# Substitutions in a nanobody against a DUF192 domain-containing protein

The target was a DUF192 domain-containing protein from the Microgenomates group.

Target sequence: MVGVAFKKNITPVYFETRWGLHTFFVRKPIDVVICDDNFIVRKIMRNLKPWKVLFWDPRYKKVLELPLNYKKYSKVKIGDRIQF

Starting nanobody, numbered sequentially along the chain: QLQLVETGGGLVKPGGSLRLSCVVSGFTVSDYLMAWVRQAPGKELEWVSYIYPSGGATWYEDSVKGRFTISTDNAKNTLYLQMSSLKPEDTAVYYCARDNDSSEYEEYWGQGTQVTVSS

Structure prediction before any mutation:
Amino acid sequence: MVGVAFKKNITPVYFETRWGLHTFFVRKPIDVVICDDNFIVRKIMRNLKPWKVLFWDPRYKKVLELPLNYKKYSKVKIGDRIQF
Amino acid sequence: QLQLVETGGGLVKPGGSLRLSCVVSGFTVSDYLMAWVRQAPGKELEWVSYIYPSGGATWYEDSVKGRFTISTDNAKNTLYLQMSSLKPEDTAVYYCARDNDSSEYEEYWGQGTQVTVSS
Repeated sequence: MVGVAFKKNITPVYFETRWGLHTFFVRKPIDVVICDDNFIVRKIMRNLKPWKVLFWDPRYKKVLELPLNYKKYSKVKIGDRIQF
Repeated sequence: QLQLVETGGGLVKPGGSLRLSCVVSGFTVSDYLMAWVRQAPGKELEWVSYIYPSGGATWYEDSVKGRFTISTDNAKNTLYLQMSSLKPEDTAVYYCARDNDSSEYEEYWGQGTQVTVSS
């Protein structure tokens, strides 16, 4: 499980994991977008507060961590193909 | 009010078996993606196993494949983890968890049950 911690939280961060994430030690809420291998959005979690754990279907490993309401991705929905 | 309560942990010798139970109230266990997650002392949380809704497919982390079995009992609204061939590295607090299927976060975790595998 990957920790989302100690980042400046001013730009999107991309990483891969199938095994969930946690926001321990994160200073601000974030948005999370999870994609399949073709960059199709399969899960969205908005306003994920510090000190939380998030998990999802392990078939999906492409994780985009975003500042809250980051404009480029603020209107993405399940099924969208997105670019980083 | 949603509740997930884990039981069945304890001390067991290497090679032994335990069955963990997670009694769920406030939702039907088989309607959601359910999981077992563990945390060993000083380690990050680690996914152990998933079960898809309605007796669907199961997934296991590589180190537990063949030794652990996740299942549900809808009559008791309970999620299980049958653990066998236990090893010292299985020592952890084990948590039952439900997928958060909305875009707004809610906490769907139990309090955990301790499993200790030691001579």

All structures and binding effects described here were computed rather than measured.

## Mutant 1: Glu107Asp

With Glu107Asp engineered into the binder, the target was predicted to find it an essentially unchanged partner. Glu107, in CDR3, formed a salt bridge with target Lys52, and the shorter aspartate still reached that lysine. The starting design remained the current lead.

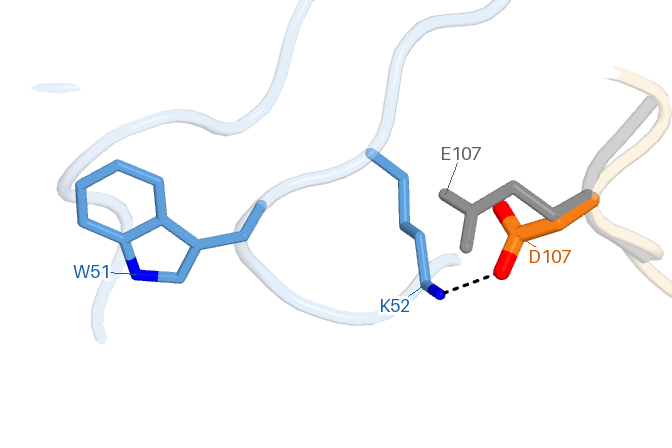
Glu107Asp beside target Trp51 and Lys52, with the old side chain gray, the new one orange and target residues blue. Throughout, dashed lines are the polar contacts of just the one model drawn; the text counts only contacts that most of the models share.

## Mutant 2: Glu104Met

With Glu104Met, the binder was expected to hold the target much as before. Both side chains at this CDR3 position only grazed target Met45, suggesting little to gain or lose here. Binder Val37 replaced Ala35 against target Phe55, and the substitution was not kept.

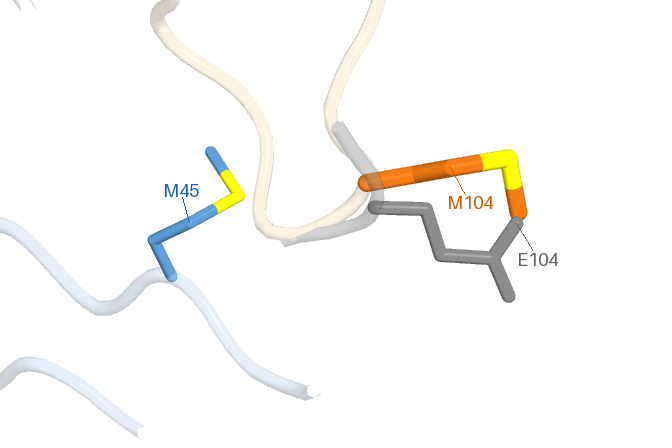
Glu104Met beside target Met45.

## Mutant 3: Tyr105His

Where Tyr105His was made, predicted affinity slipped. Tyr105, in CDR3, lay against target Met45, Leu48, Lys52 and Val53 and hydrogen-bonded to the Val53 backbone. The mutant could not be placed reliably, but a smaller, more polar ring would probably cover this largely hydrophobic patch less well.

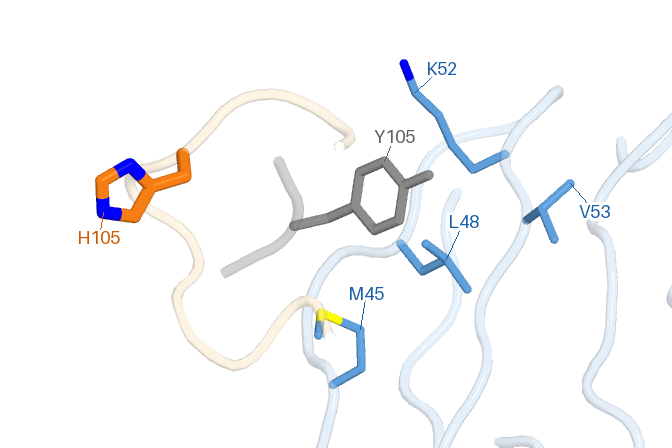
Tyr105His laid onto the earlier design's pose, with target Met45, Leu48, Lys52 and Val53.

## Mutant 4: Tyr105Arg

Tyr105Arg made the binder a looser predicted partner. Its binding geometry was uncertain, so the explanation is an inference: arginine has ample length, but its flexible, charged chain is a poor substitute for an aromatic ring against target Met45, Leu48 and Val53. Tyr105 stayed.

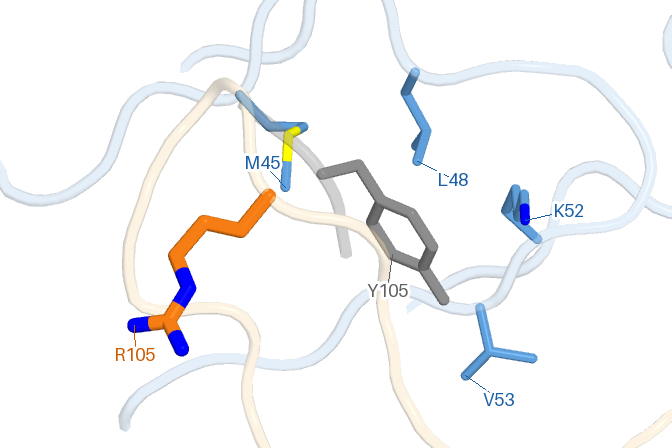
Tyr105Arg among target Met45, Leu48, Lys52 and Val53.

## Mutant 5: Asn100Ile

With Asn100Ile, the binder was expected to bind less avidly. Asn100, in CDR3, rested against target Met45 and made a backbone hydrogen bond to target Lys43. Isoleucine might seem a good neighbour for methionine, but its branching may have strained the loop. No dependable model of the complex emerged to test that idea.

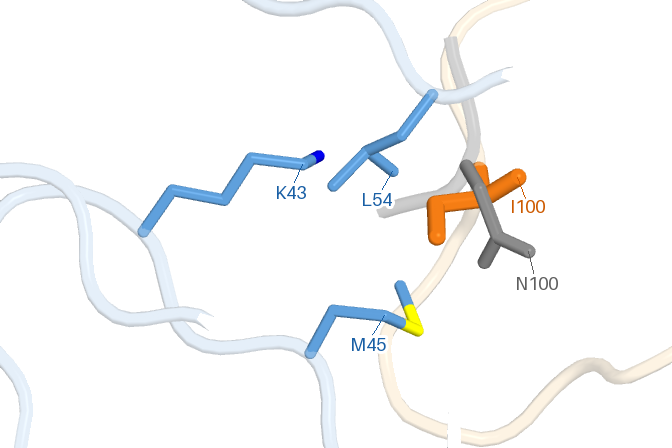
Asn100Ile laid onto the earlier design's pose, with target Lys43, Met45 and Leu54.

## Mutant 6: Glu107Thr

Where Glu107Thr was introduced, computed affinity fell. Neutral threonine cannot reproduce the salt bridge to target Lys52, and the mutant's position on the target was unclear. Since aspartate had been tolerated, negative charge seemed to matter more here than exact length.

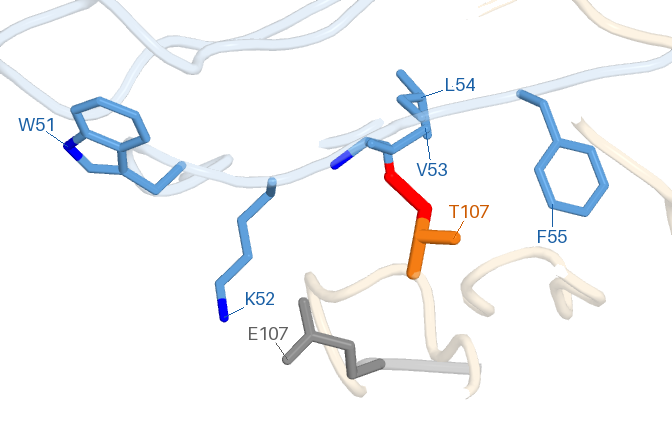
Glu107Thr near target Trp51, Lys52, Val53, Leu54 and Phe55.

## Mutant 7: Ser103Glu

Once Ser103Glu was built in, the target was predicted to find the binder a tighter partner. Ser103, in CDR3, met target Arg46 through a hydrogen bond between their backbones. Glutamate preserved that bond, while its longer side chain added a salt bridge to Arg46 and leaned against target Ile44, which probably explained the gain. Binder Trp47 also picked up contact with target Val53. This mutant became the current lead.

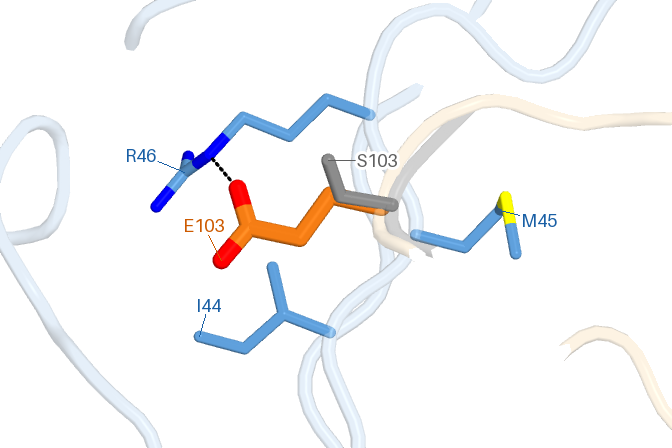
Ser103Glu beside target Ile44, Met45 and Arg46.

## Mutant 8: Asp99Leu

With Asp99Leu, the binder was expected to bind far less avidly. In the current lead, CDR3 residue Asp99 formed a salt bridge with target Lys43 and touched target Phe55. The mutant gave no trustworthy bound structure, but leucine would presumably leave the lysine without its countercharge.

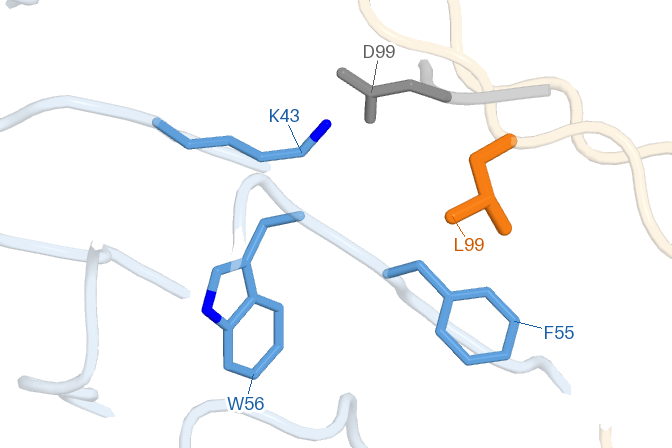
Asp99Leu near target Lys43, Phe55 and Trp56.

## Mutant 9: Asp99Tyr

Where Asp99Tyr was made, predicted affinity dropped steeply. The new contacts could not be assigned with confidence. An aromatic ring might have suited target Phe55, but tyrosine, like leucine, adds bulk and removes the charge facing target Lys43. Either change could have been responsible.

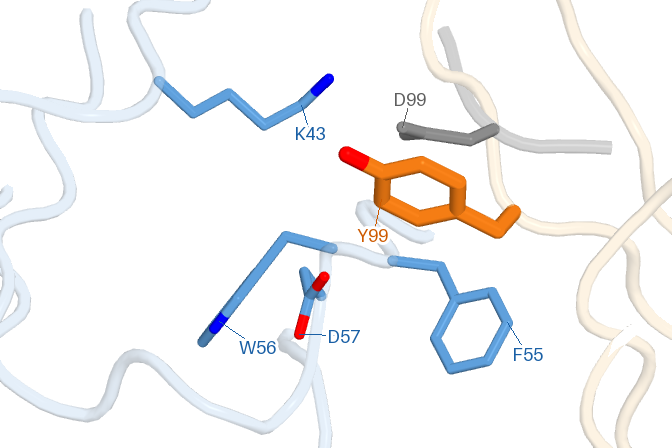
Asp99Tyr near target Lys43, Phe55, Trp56 and Asp57.

## Mutant 10: Gly55Glu

Engineering in Gly55Glu gave the target a tighter predicted partner. Gly55, in CDR2, had no lasting contact with the target, whereas glutamate reached target Arg59 and formed a salt bridge, the likely source of the improvement. Elsewhere, binder Tyr50 gained a hydrogen bond to the backbone of target Trp19, and binder Trp47 lost contact with target Gly20, Val53 and Phe55. The current lead now carried Gly55Glu+Ser103Glu.

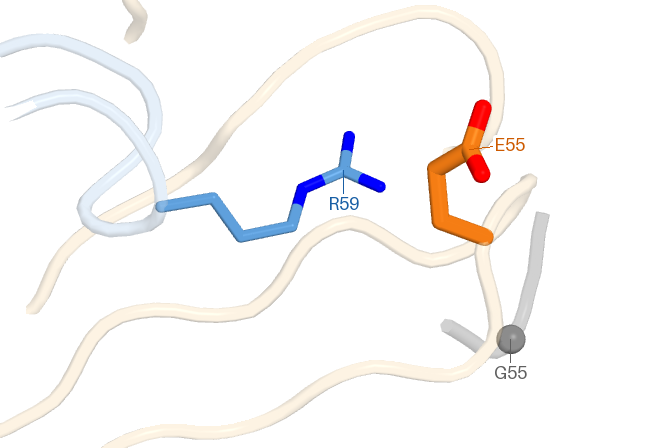
Gly55Glu beside target Arg59, with the old binder laid onto the new pose.

## Mutant 11: Asp99Leu

With Asp99Leu added to this new lead, modelled binding was again far weaker. The substitution removed the acid paired with target Lys43, and no convincing bound arrangement was found. The added salt bridge in CDR2 apparently could not make up for that loss.

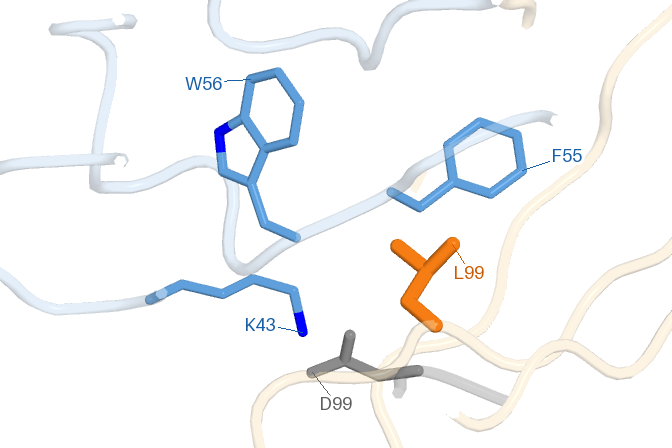
Asp99Leu with target Lys43, Phe55 and Trp56.

## Mutant 12: Tyr50Met

Where Tyr50Met was made, predicted affinity was roughly preserved. Tyr50, in CDR2, sat against target Trp19, Phe55 and Pro58 and hydrogen-bonded to the Trp19 backbone. Methionine retained only the Phe55 and Pro58 contacts, and binder Tyr52 drew away from target Asp57. Hydrophobic filling therefore seemed sufficient without the hydrogen bond. The current lead kept Tyr50.

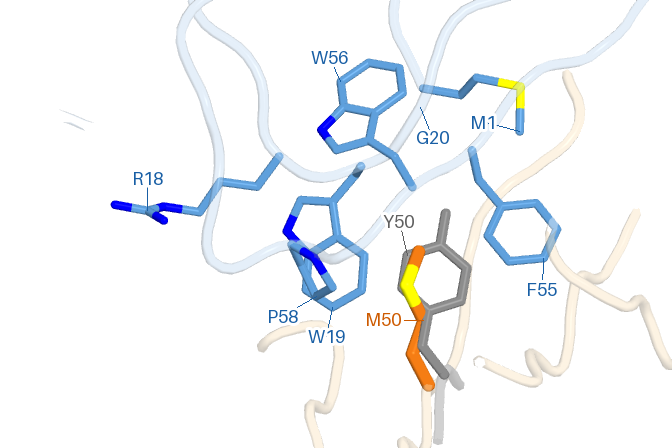
Tyr50Met among target residues including Trp19, Phe55, Trp56 and Pro58.

## Mutant 13: Tyr52Ile

With Tyr52Ile in place, the target was predicted to find the binder a tighter partner. Both residues at this CDR2 position rested against target Asp57, so the contacts did not explain the gain. A compact aliphatic side chain may simply have fitted more easily. Tyr52Ile+Gly55Glu+Ser103Glu became the current lead.

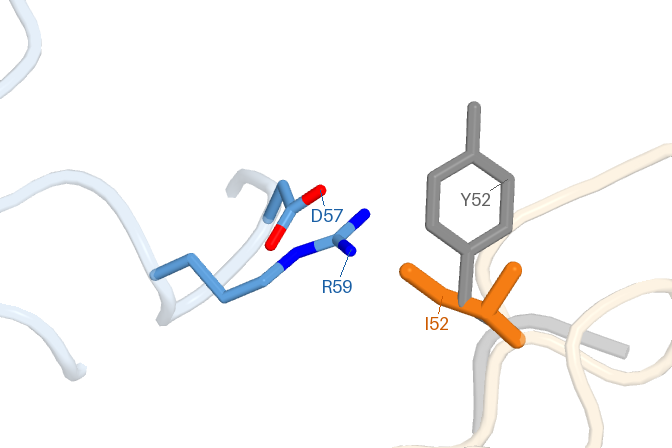
Tyr52Ile beside target Asp57 and Arg59.

## Mutant 14: Leu33Lys

With Leu33Lys, the binder was expected to bind much less avidly. Leu33, in CDR1, nestled against target Phe55 and Trp56, while lysine left both and merely brushed target Asp57. Binder Tyr50 and Trp59 lost hold of target Trp19, Tyr50 instead engaged target Trp56 and the Asp57 backbone, and binder Trp47 met target Pro58. A charge beside the aromatic patch appeared to unsettle the surrounding interface.

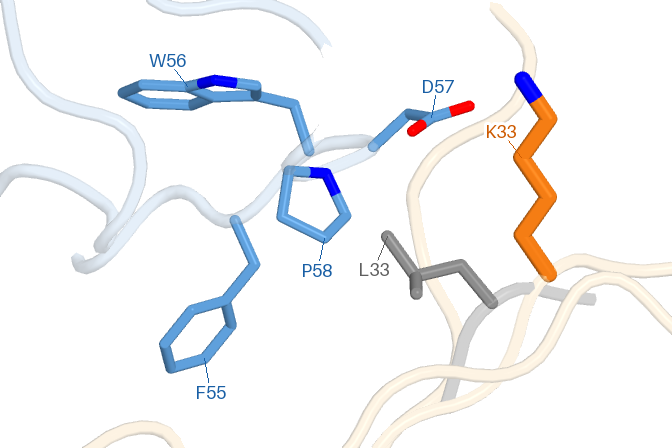
Leu33Lys near target Phe55, Trp56, Asp57 and Pro58.

## Mutant 15: Trp59Tyr

Where Trp59Tyr was introduced, computed affinity declined. Binder Trp59, in CDR2, spanned target Trp19, Pro58 and Arg59, but the smaller tyrosine reached only Pro58. Binder Tyr50 also stopped resting against Trp19. New contacts from binder Leu33 to target Asp57 and binder Leu45 to target Val53 apparently did not compensate, and Trp59 stayed.

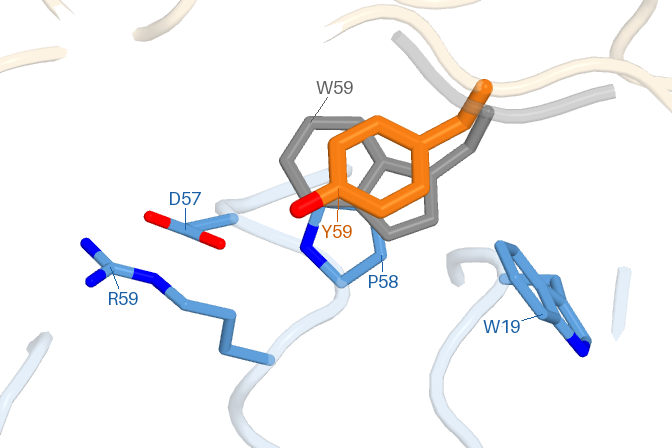
Trp59Tyr near target Trp19, Asp57, Pro58 and Arg59.

## Mutant 16: Glu55Asp

Glu55Asp left the binder a predicted partner of about the same strength. Aspartate maintained the salt bridge with target Arg59, whose long, flexible side chain could plausibly accommodate either acid. The current lead kept Glu55.

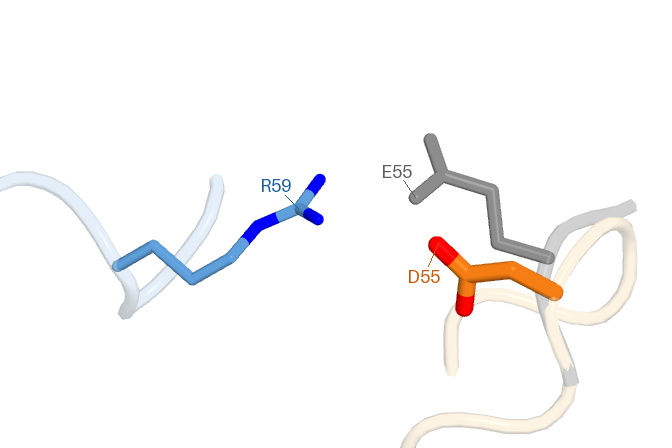
Glu55Asp beside target Arg59.

## Mutant 17: Ile52Leu

With Ile52Leu, the binder was expected to bind about as well as before. Isoleucine sat against target Asp57, whereas leucine only skimmed Asp57 and Arg59. Binder Leu33 gained contact with target Pro58, and binder Trp59 lost contact with target Arg59. A close fit to Asp57 thus seemed unnecessary here. Ile52 was retained.

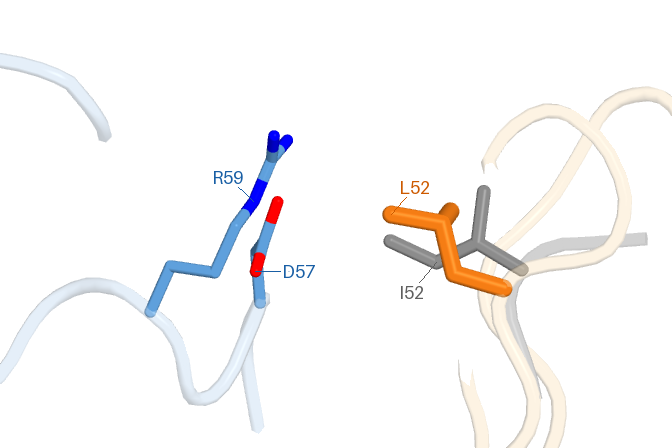
Ile52Leu beside target Asp57 and Arg59.

## Mutant 18: Glu103Gln

Where Glu103Gln was made, modelled affinity held about level. Glutamine kept the contact with target Ile44 and the backbone bond to target Arg46, and exchanged the salt bridge for a hydrogen bond. Binder Leu45 also gained contact with target Val53. The earlier advantage over serine therefore probably owed more to reach and polar contact than to charge. Glu103 stayed.

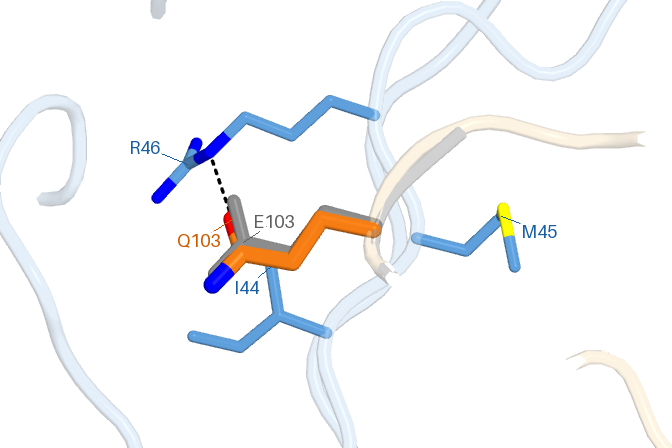
Glu103Gln beside target Ile44, Met45 and Arg46.

## Mutant 19: Tyr50Ser

With Tyr50Ser engineered in, the target was predicted to find the binder a far looser partner. Serine kept none of tyrosine's contacts with target Trp19, Phe55 and Pro58, and binder Leu33 traded target Trp56 for Asp57. Because methionine had been tolerated, lost hydrophobic bulk was a likelier cause than the lost hydrogen bond. The substitution was discarded.

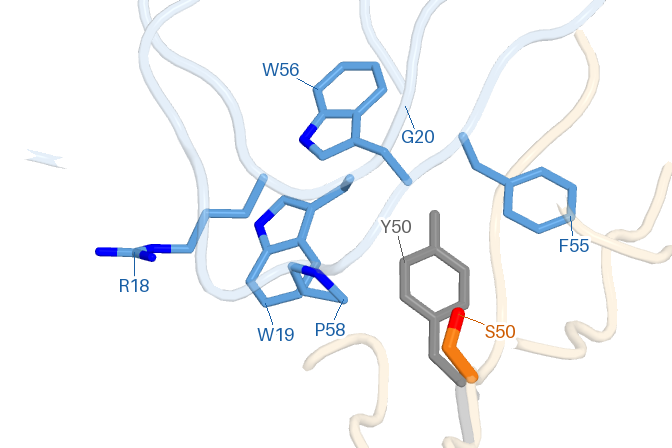
Tyr50Ser among target residues including Trp19, Phe55, Trp56 and Pro58.

## The final design: Tyr52Ile+Gly55Glu+Ser103Glu

Mutant 13 ranked best overall and was predicted to bind far better than the starting nanobody, although its interface was modelled with only moderate confidence.

Final sequence: QLQLVETGGGLVKPGGSLRLSCVVSGFTVSDYLMAWVRQAPGKELEWVSYIIPSEGATWYEDSVKGRFTISTDNAKNTLYLQMSSLKPEDTAVYYCARDNDSEEYEEYWGQGTQVTVSS

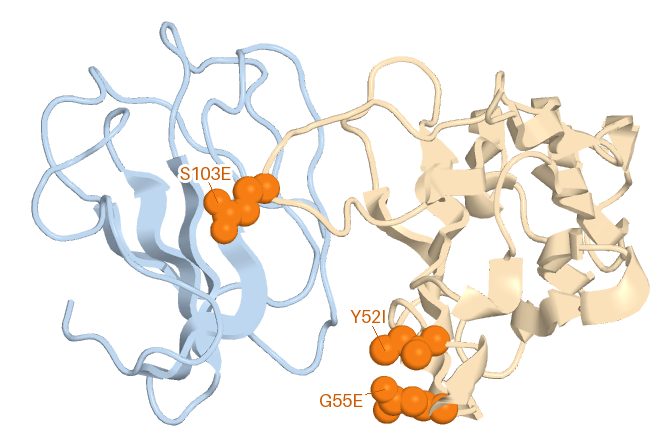
The whole final complex, with the target pale blue, the binder pale orange and the side chains of Tyr52Ile+Gly55Glu+Ser103Glu as orange spheres.

## What this target wanted from a binder

The predictions favored hydrophobic side chains over the target's nonpolar surface. These were binder Leu33 against Phe55 and Trp56, tyrosine or methionine at position 50 against Phe55 and Pro58, Trp59 across Trp19 and Pro58, and Tyr105 over Met45, Leu48 and Val53. At binder position 52, isoleucine or leucine was preferable to tyrosine. Binder Ala35, Leu45, Trp47, Ala97 and Trp109 also contacted the target but were never varied.

They also favored acids facing the target's basic residues: aspartate at binder position 99 for Lys43, and either acid at position 107 for Lys52 and at position 55 for Arg59. At position 103, a long polar side chain, glutamate or glutamine, suited target Ile44 and Arg46.

The changes most strongly disfavored in the binder were a bulky neutral residue at 99, lysine at 33 and serine at 50. Histidine or arginine at 105, isoleucine at 100, threonine at 107 and tyrosine at 59 also lowered predicted affinity.